Reading changes in a nanobody against CutA

The target is the divalent-cation tolerance protein CutA from Magnetococcales.

Target sequence: MAMILIWSTLPKEEMALQLGQQLVEEQLVACAHLLPAGRSVYRWQGALQQEVEWTLLLKTRESLYSQVERRLRELHPYEVPEIMATAVVQVWQGYLDWVQASAPEQSMENA

Starting nanobody, numbered sequentially along the chain: QVQLQESGGGLVQAGGSLRLSCAVSGSIVSIFWVGWYRQAPGKQREFVASILTDDVIYYRDSVKGRFTISRDNAKNTVYLQMNSLKPEDTAVYYCNAVRLGALTPAELQDYWGQGTQVTVSS

All structures and changes in binding described here are computed predictions, not measurements.

Do G101Q and D110T, in the binder's CDR3, improve binding?

Prediction: No, the mutant is roughly neutral, and the starting design remains the running best. Gln101, like the glycine, only grazes target Pro77 and Glu79. Thr110 gives up the salt bridge to target Lys12, which therefore seems dispensable.

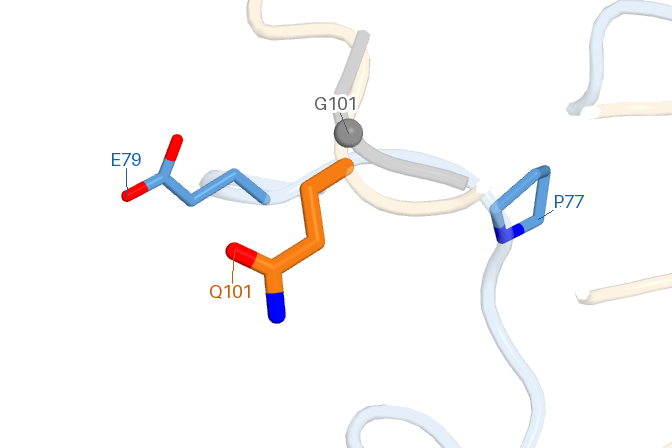
G101Q beside target Pro77 and Glu79, with the old side chain gray, the new one orange and target residues blue. The close-ups each come from a single predicted structure, whose polar contacts are dashed; the description keeps to bonds found in a majority of the models.

Characterise the effect of P105S with D110G, both in CDR3.

Prediction: Unfavourable; binding suffers. Pro105 packs against target Tyr42, Glu51, Glu53 and Tyr78, whereas serine just brushes Glu51, and neighbouring loop residues lose contacts too. Gly110 drops the Lys12 salt bridge, but that loss was tolerated before, so the serine is the likelier cause.

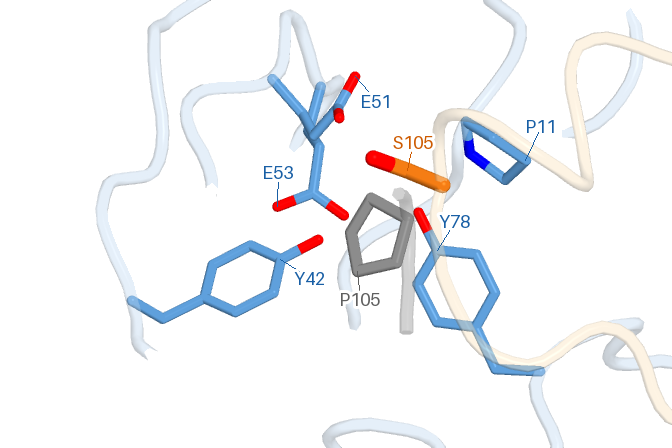
P105S with target Tyr42, Glu51, Glu53 and Tyr78.

Does the variant with S50G in CDR2 and E107R in CDR3 enhance binding?

Prediction: No, it reduces binding greatly. In the running best, Ser50 hydrogen-bonds to target Gln18, and Glu107 both hydrogen-bonds to and lies against target Trp44. Glycine removes a hydroxyl and arginine reverses a charge, but the mutant cannot be placed reliably, so its contacts are unknown.

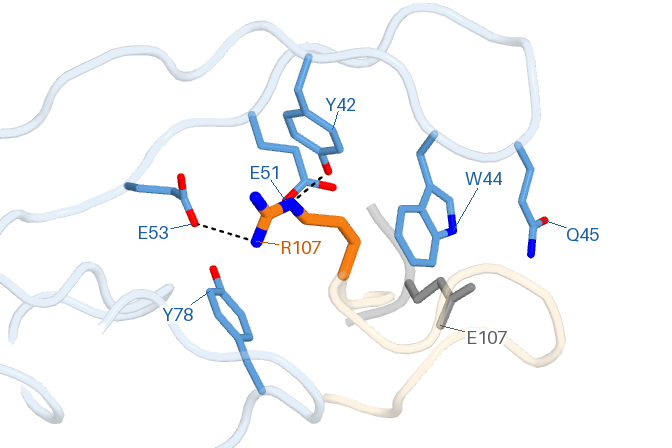
E107R with target Tyr42, Trp44 and Glu51.

Might the variant with D55A in CDR2 and L103R in CDR3 be expected to bind more poorly?

Prediction: No; it should bind far better, and it becomes the running best. Asp55 has no lasting contact, and alanine only skims target Gln22. Arg103 keeps leucine's packing on target Trp44 and Glu79. Binder Ala102 gains a backbone hydrogen bond to target Pro77, while binder Phe32 leaves target residues 75 to 77. Both changes make the binder more positive, which may suit this glutamate-rich surface, though their contributions cannot be separated.

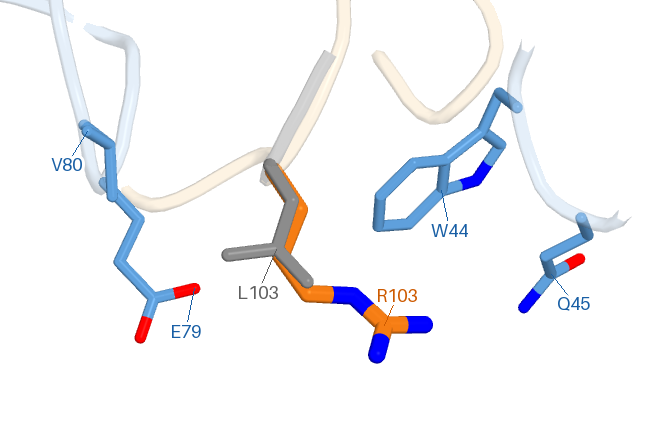
L103R with target Trp44 and Glu79.

Do I51S in CDR2 and T104W in CDR3 strengthen the binder's hold?

Prediction: No, binding gets much weaker. Ser51 loses isoleucine's faint contact with target Gln18, and Trp104 meets the same target Tyr42 and Trp44 as threonine. Binder Tyr58 trades packing on target Leu17 for hydrogen bonds to Gln22. These contacts hardly explain so large a drop.

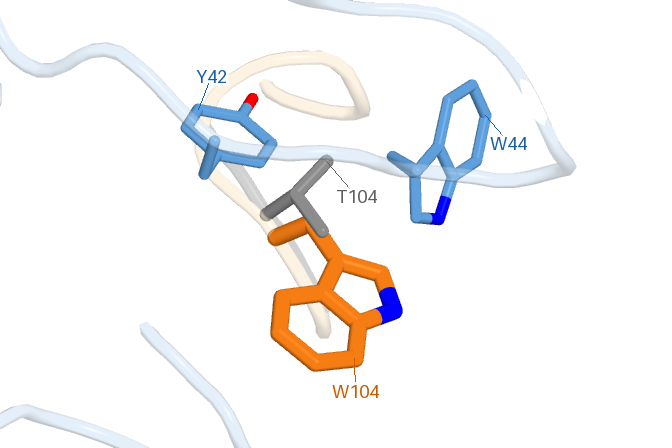
T104W with target Tyr42 and Trp44.

Would V98L with L100I, both in CDR3, hurt the binder's grip?

Prediction: Yes, it would weaken binding. Leu98 keeps valine's contact with target Met15 and adds Lys12, but Ile100 scarcely reaches target Pro77, which leucine packs against. Binder Trp33 also loses target Glu14. Side-chain shape seems to matter here as well as hydrophobicity.

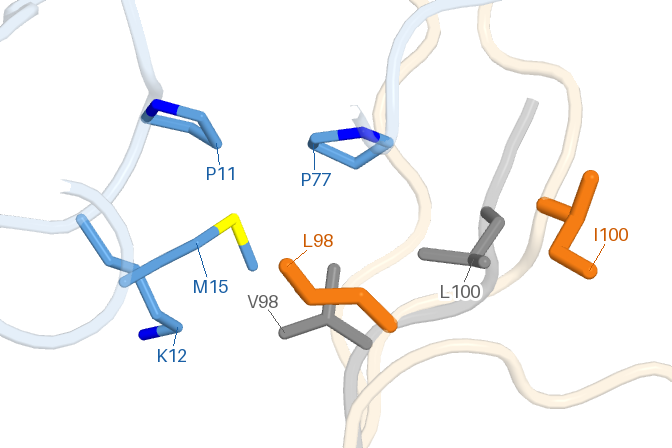
V98L and L100I with target Lys12, Met15 and Pro77.

Do N96S and L100D, in CDR3, improve binding?

Prediction: No, they make binding far worse. The shorter Ser96 loses asparagine's hydrogen bond to target Lys12, and charged Asp100 gives up the nonpolar packing on target Pro77. The binder's Ala102 and Glu107 lose hydrogen bonds to target Pro77 and Trp44, suggesting a wider disturbance of the loop, although binder Phe32 regains its contacts.

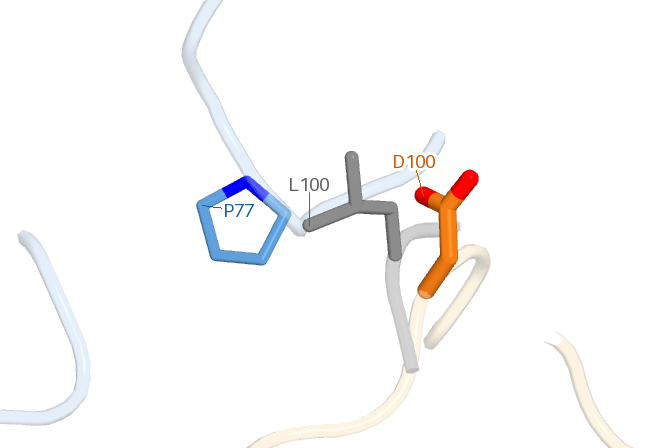
L100D beside target Pro77.

Characterise the effect of L52Y in CDR2 with L108I in CDR3.

Prediction: Unfavourable; binding suffers. Tyr52 rests on target Leu75 as leucine does, and Ile108 keeps target Pro11 while adding Tyr78. However, binder Tyr58 loses target Leu17 and binder Ala106 loses target Gln49. The new shapes may unsettle packing elsewhere.

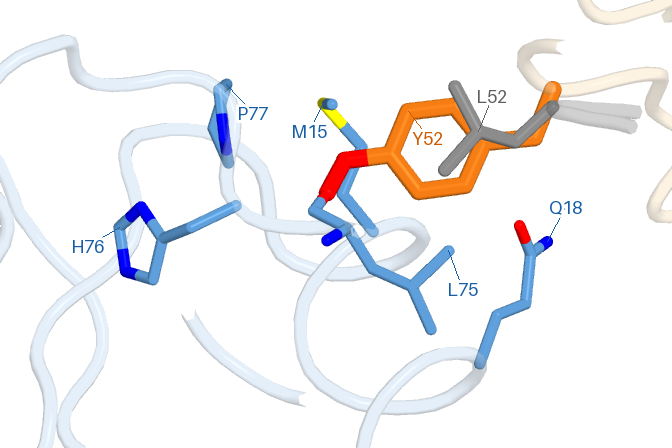
L52Y with target Met15, Gln18 and Leu75.

Does the variant with I31R in CDR1 and I57T in CDR2 enhance binding?

Prediction: Yes, it enhances binding, and both changes join the running best. Neither residue at position 31 touches the target steadily. Ile57 grazes target Gln18 and Gln21, threonine only Gln18, and binder Asp110 loses its salt bridge to target Lys12. The contacts leave the gain unexplained; added positive charge or less exposed hydrophobic surface might help.

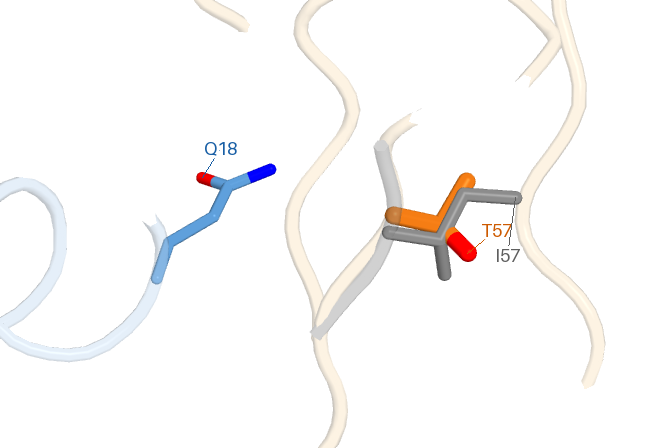
I57T beside target Gln18.

Might the variant with V56L and T57Y, both in CDR2, be expected to bind more poorly?

Prediction: Yes, poorer binding is expected. Leu56 retains valine's backbone hydrogen bond to target Gln18 and its packing on Gln22 and Leu75, but no longer packs on Gln18. Tyr57 only brushes target Gln18 and Gln21, so the extra bulk appears to buy little against this helix.

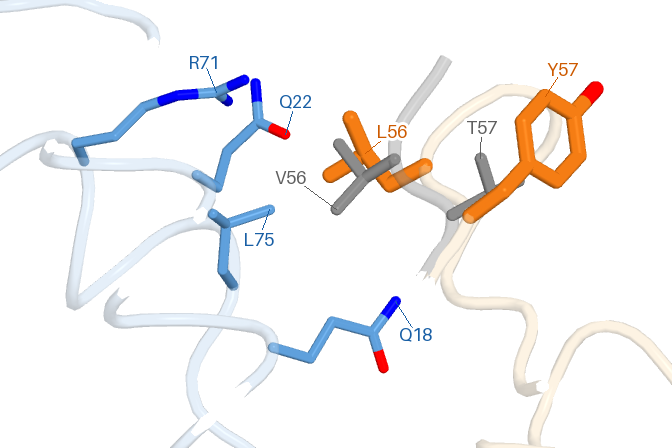
V56L and T57Y with target Gln18, Gln22 and Leu75.

Do W33Q in CDR1 and E107Q in CDR3 strengthen the binder's hold?

Prediction: No, binding gets much weaker. Gln33 preserves the hydrogen bond to target Gln18 but loses the tryptophan ring's broad packing on Lys12, Glu14 and Met15. Gln107, a poorer hydrogen-bond acceptor than glutamate, loses both bond and packing at target Trp44. A new salt bridge from binder Arg103 to target Glu79 evidently does not compensate.

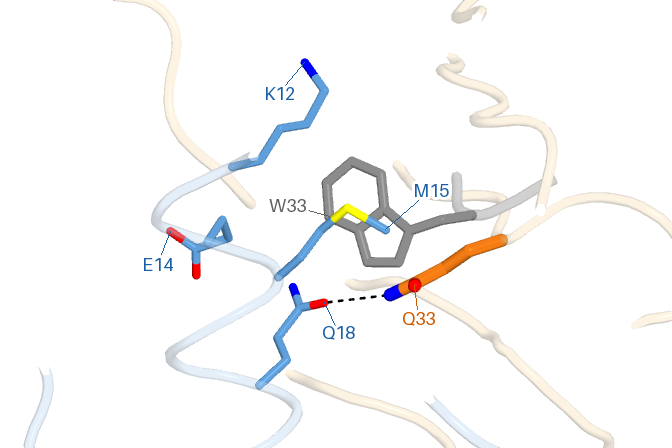
W33Q with target Lys12, Glu14, Met15 and Gln18.

Would I51Y in CDR2 with A106N in CDR3 hurt the binder's grip?

Prediction: No, binding should hold steady, and the running best stands. Tyr51 is as marginal to target Gln18 as isoleucine. Asn106 keeps alanine's backbone hydrogen bond to target Tyr42 and its packing on Gln49 and Glu51, and adds a second bond to Tyr42. Losing binder Val56's packing on Gln18 may offset this.

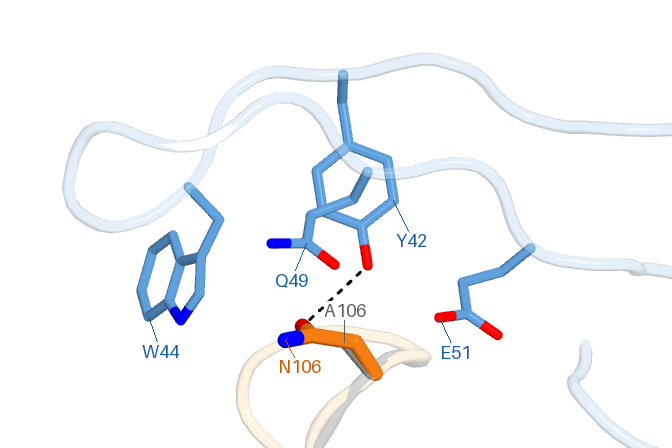
A106N with target Tyr42, Gln49 and Glu51.

Do G101N and P105R, in CDR3, improve binding?

Prediction: No, the mutant is roughly neutral and is not carried forward. Asn101 keeps glycine's backbone hydrogen bond to target Pro77. Arg105 exchanges target Tyr42 and Tyr78 for Pro11 while staying against Glu51 and Glu53, where its positive charge may make up for the lost packing.

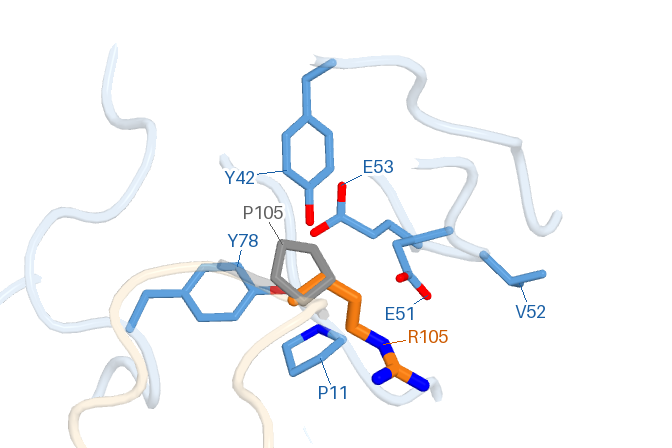
P105R with target Pro11, Tyr42, Glu51, Glu53 and Tyr78.

Characterise the effect of S50Y in CDR2 with L108E in CDR3.

Prediction: Strongly unfavourable; binding suffers. Tyrosine replaces the small serine that hydrogen-bonds to target Gln18, and a charged group replaces the leucine lying on target Pro11. Crowding or lost nonpolar contact could be responsible, but the model gives no trustworthy arrangement to check.

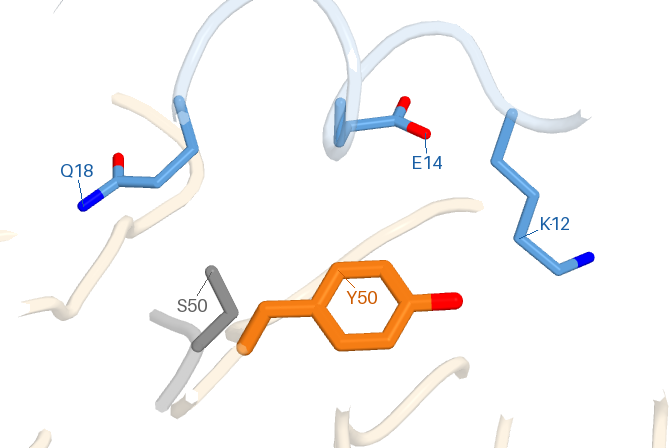
S50Y with target Lys12, Glu14 and Gln18.

Does the variant with Y58F in CDR2 and P105F in CDR3 enhance binding?

Prediction: No, it reduces binding sharply. Phe58 keeps tyrosine's packing on target Leu17, Gln18 and Gln21. Phe105 leaves the target's Tyr42 and Tyr78 and touches Pro11, Glu51 and Glu53, as arginine did, but offers the glutamates no opposite charge. That may be the cost, though the missing hydroxyl at position 58 could also matter.

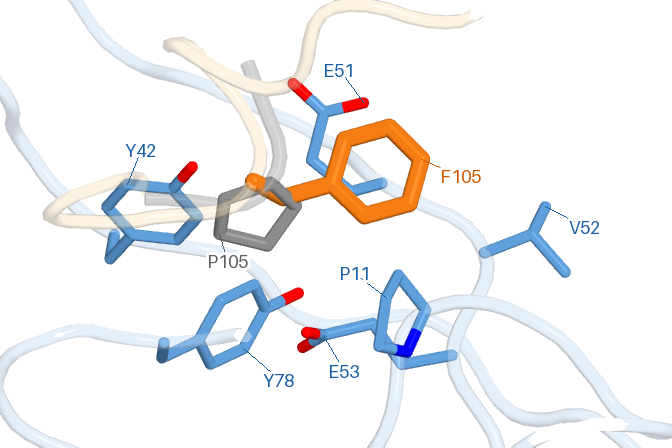
P105F with target Pro11, Tyr42, Glu51, Glu53 and Tyr78.

Might the variant with Y58I in CDR2 and L108Y in CDR3 be expected to bind more poorly?

Prediction: Yes, much poorer binding is expected. Ile58 still meets target Gln18 and Gln21 but loses Leu17. Tyr108 stays on target Pro11, yet its neighbour Glu107 loses its hold on target Trp44, perhaps because the larger ring shifts the loop.

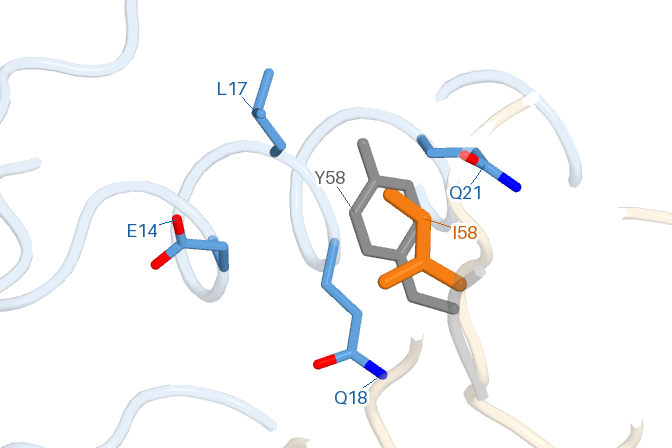
Y58I with target Leu17, Gln18 and Gln21.

Do A55L in CDR2 and G101D in CDR3 strengthen the binder's hold?

Prediction: No, binding gets weaker. Leu55 loses alanine's light touch on target Gln22. Asp101 loses the backbone hydrogen bond to target Pro77 and sits near Glu79. Since mutants with uncharged glutamine or asparagine here held steady, charge repulsion is plausible.

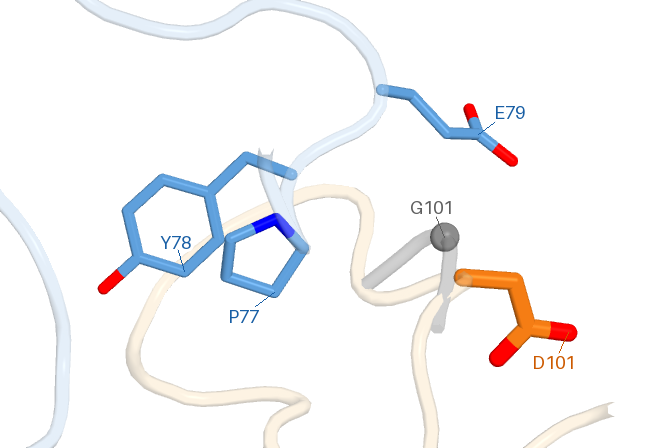
G101D with target Pro77 and Glu79.

The best design overall carries I31R, D55A, I57T and L103R. It is predicted to bind far better than the start, with moderate confidence in the modelled interface.

Final sequence: QVQLQESGGGLVQAGGSLRLSCAVSGSIVSRFWVGWYRQAPGKQREFVASILTDAVTYYRDSVKGRFTISRDNAKNTVYLQMNSLKPEDTAVYYCNAVRLGARTPAELQDYWGQGTQVTVSS

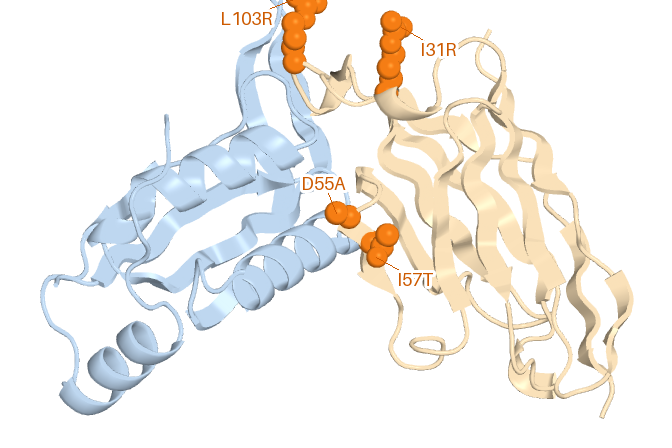
The final complex, with the target pale blue, the binder pale orange and side chains that differ from the start as orange spheres.

The predictions favour a binder that covers two patches, although paired changes leave each residue's share uncertain. Around the target helix bearing Glu14, Met15 and Gln18, they favour aromatic Trp33 and Tyr58, small hydrogen-bonding Ser50, compact Val56 and Val98, and Asn96 reaching target Lys12. Binder Leu52 covers nearby target Leu75, while framework Tyr37 and Phe47 meet target Glu14.

On the second patch, CDR3 does best with leucines at 100 and 108 against target Pro77 and Pro11, backbone hydrogen bonds to target Pro77, Glu79 and Tyr42, and Arg103, Thr104 and Glu107 around target Trp44. Binder position 105 suits proline or perhaps arginine, while the Asp110 salt bridge appears optional. The predictions favour a somewhat more positive binder that keeps Glu107, and disfavour acidic residues at 100, 101 and 108 and large rings at 50, 104, 105 and 108.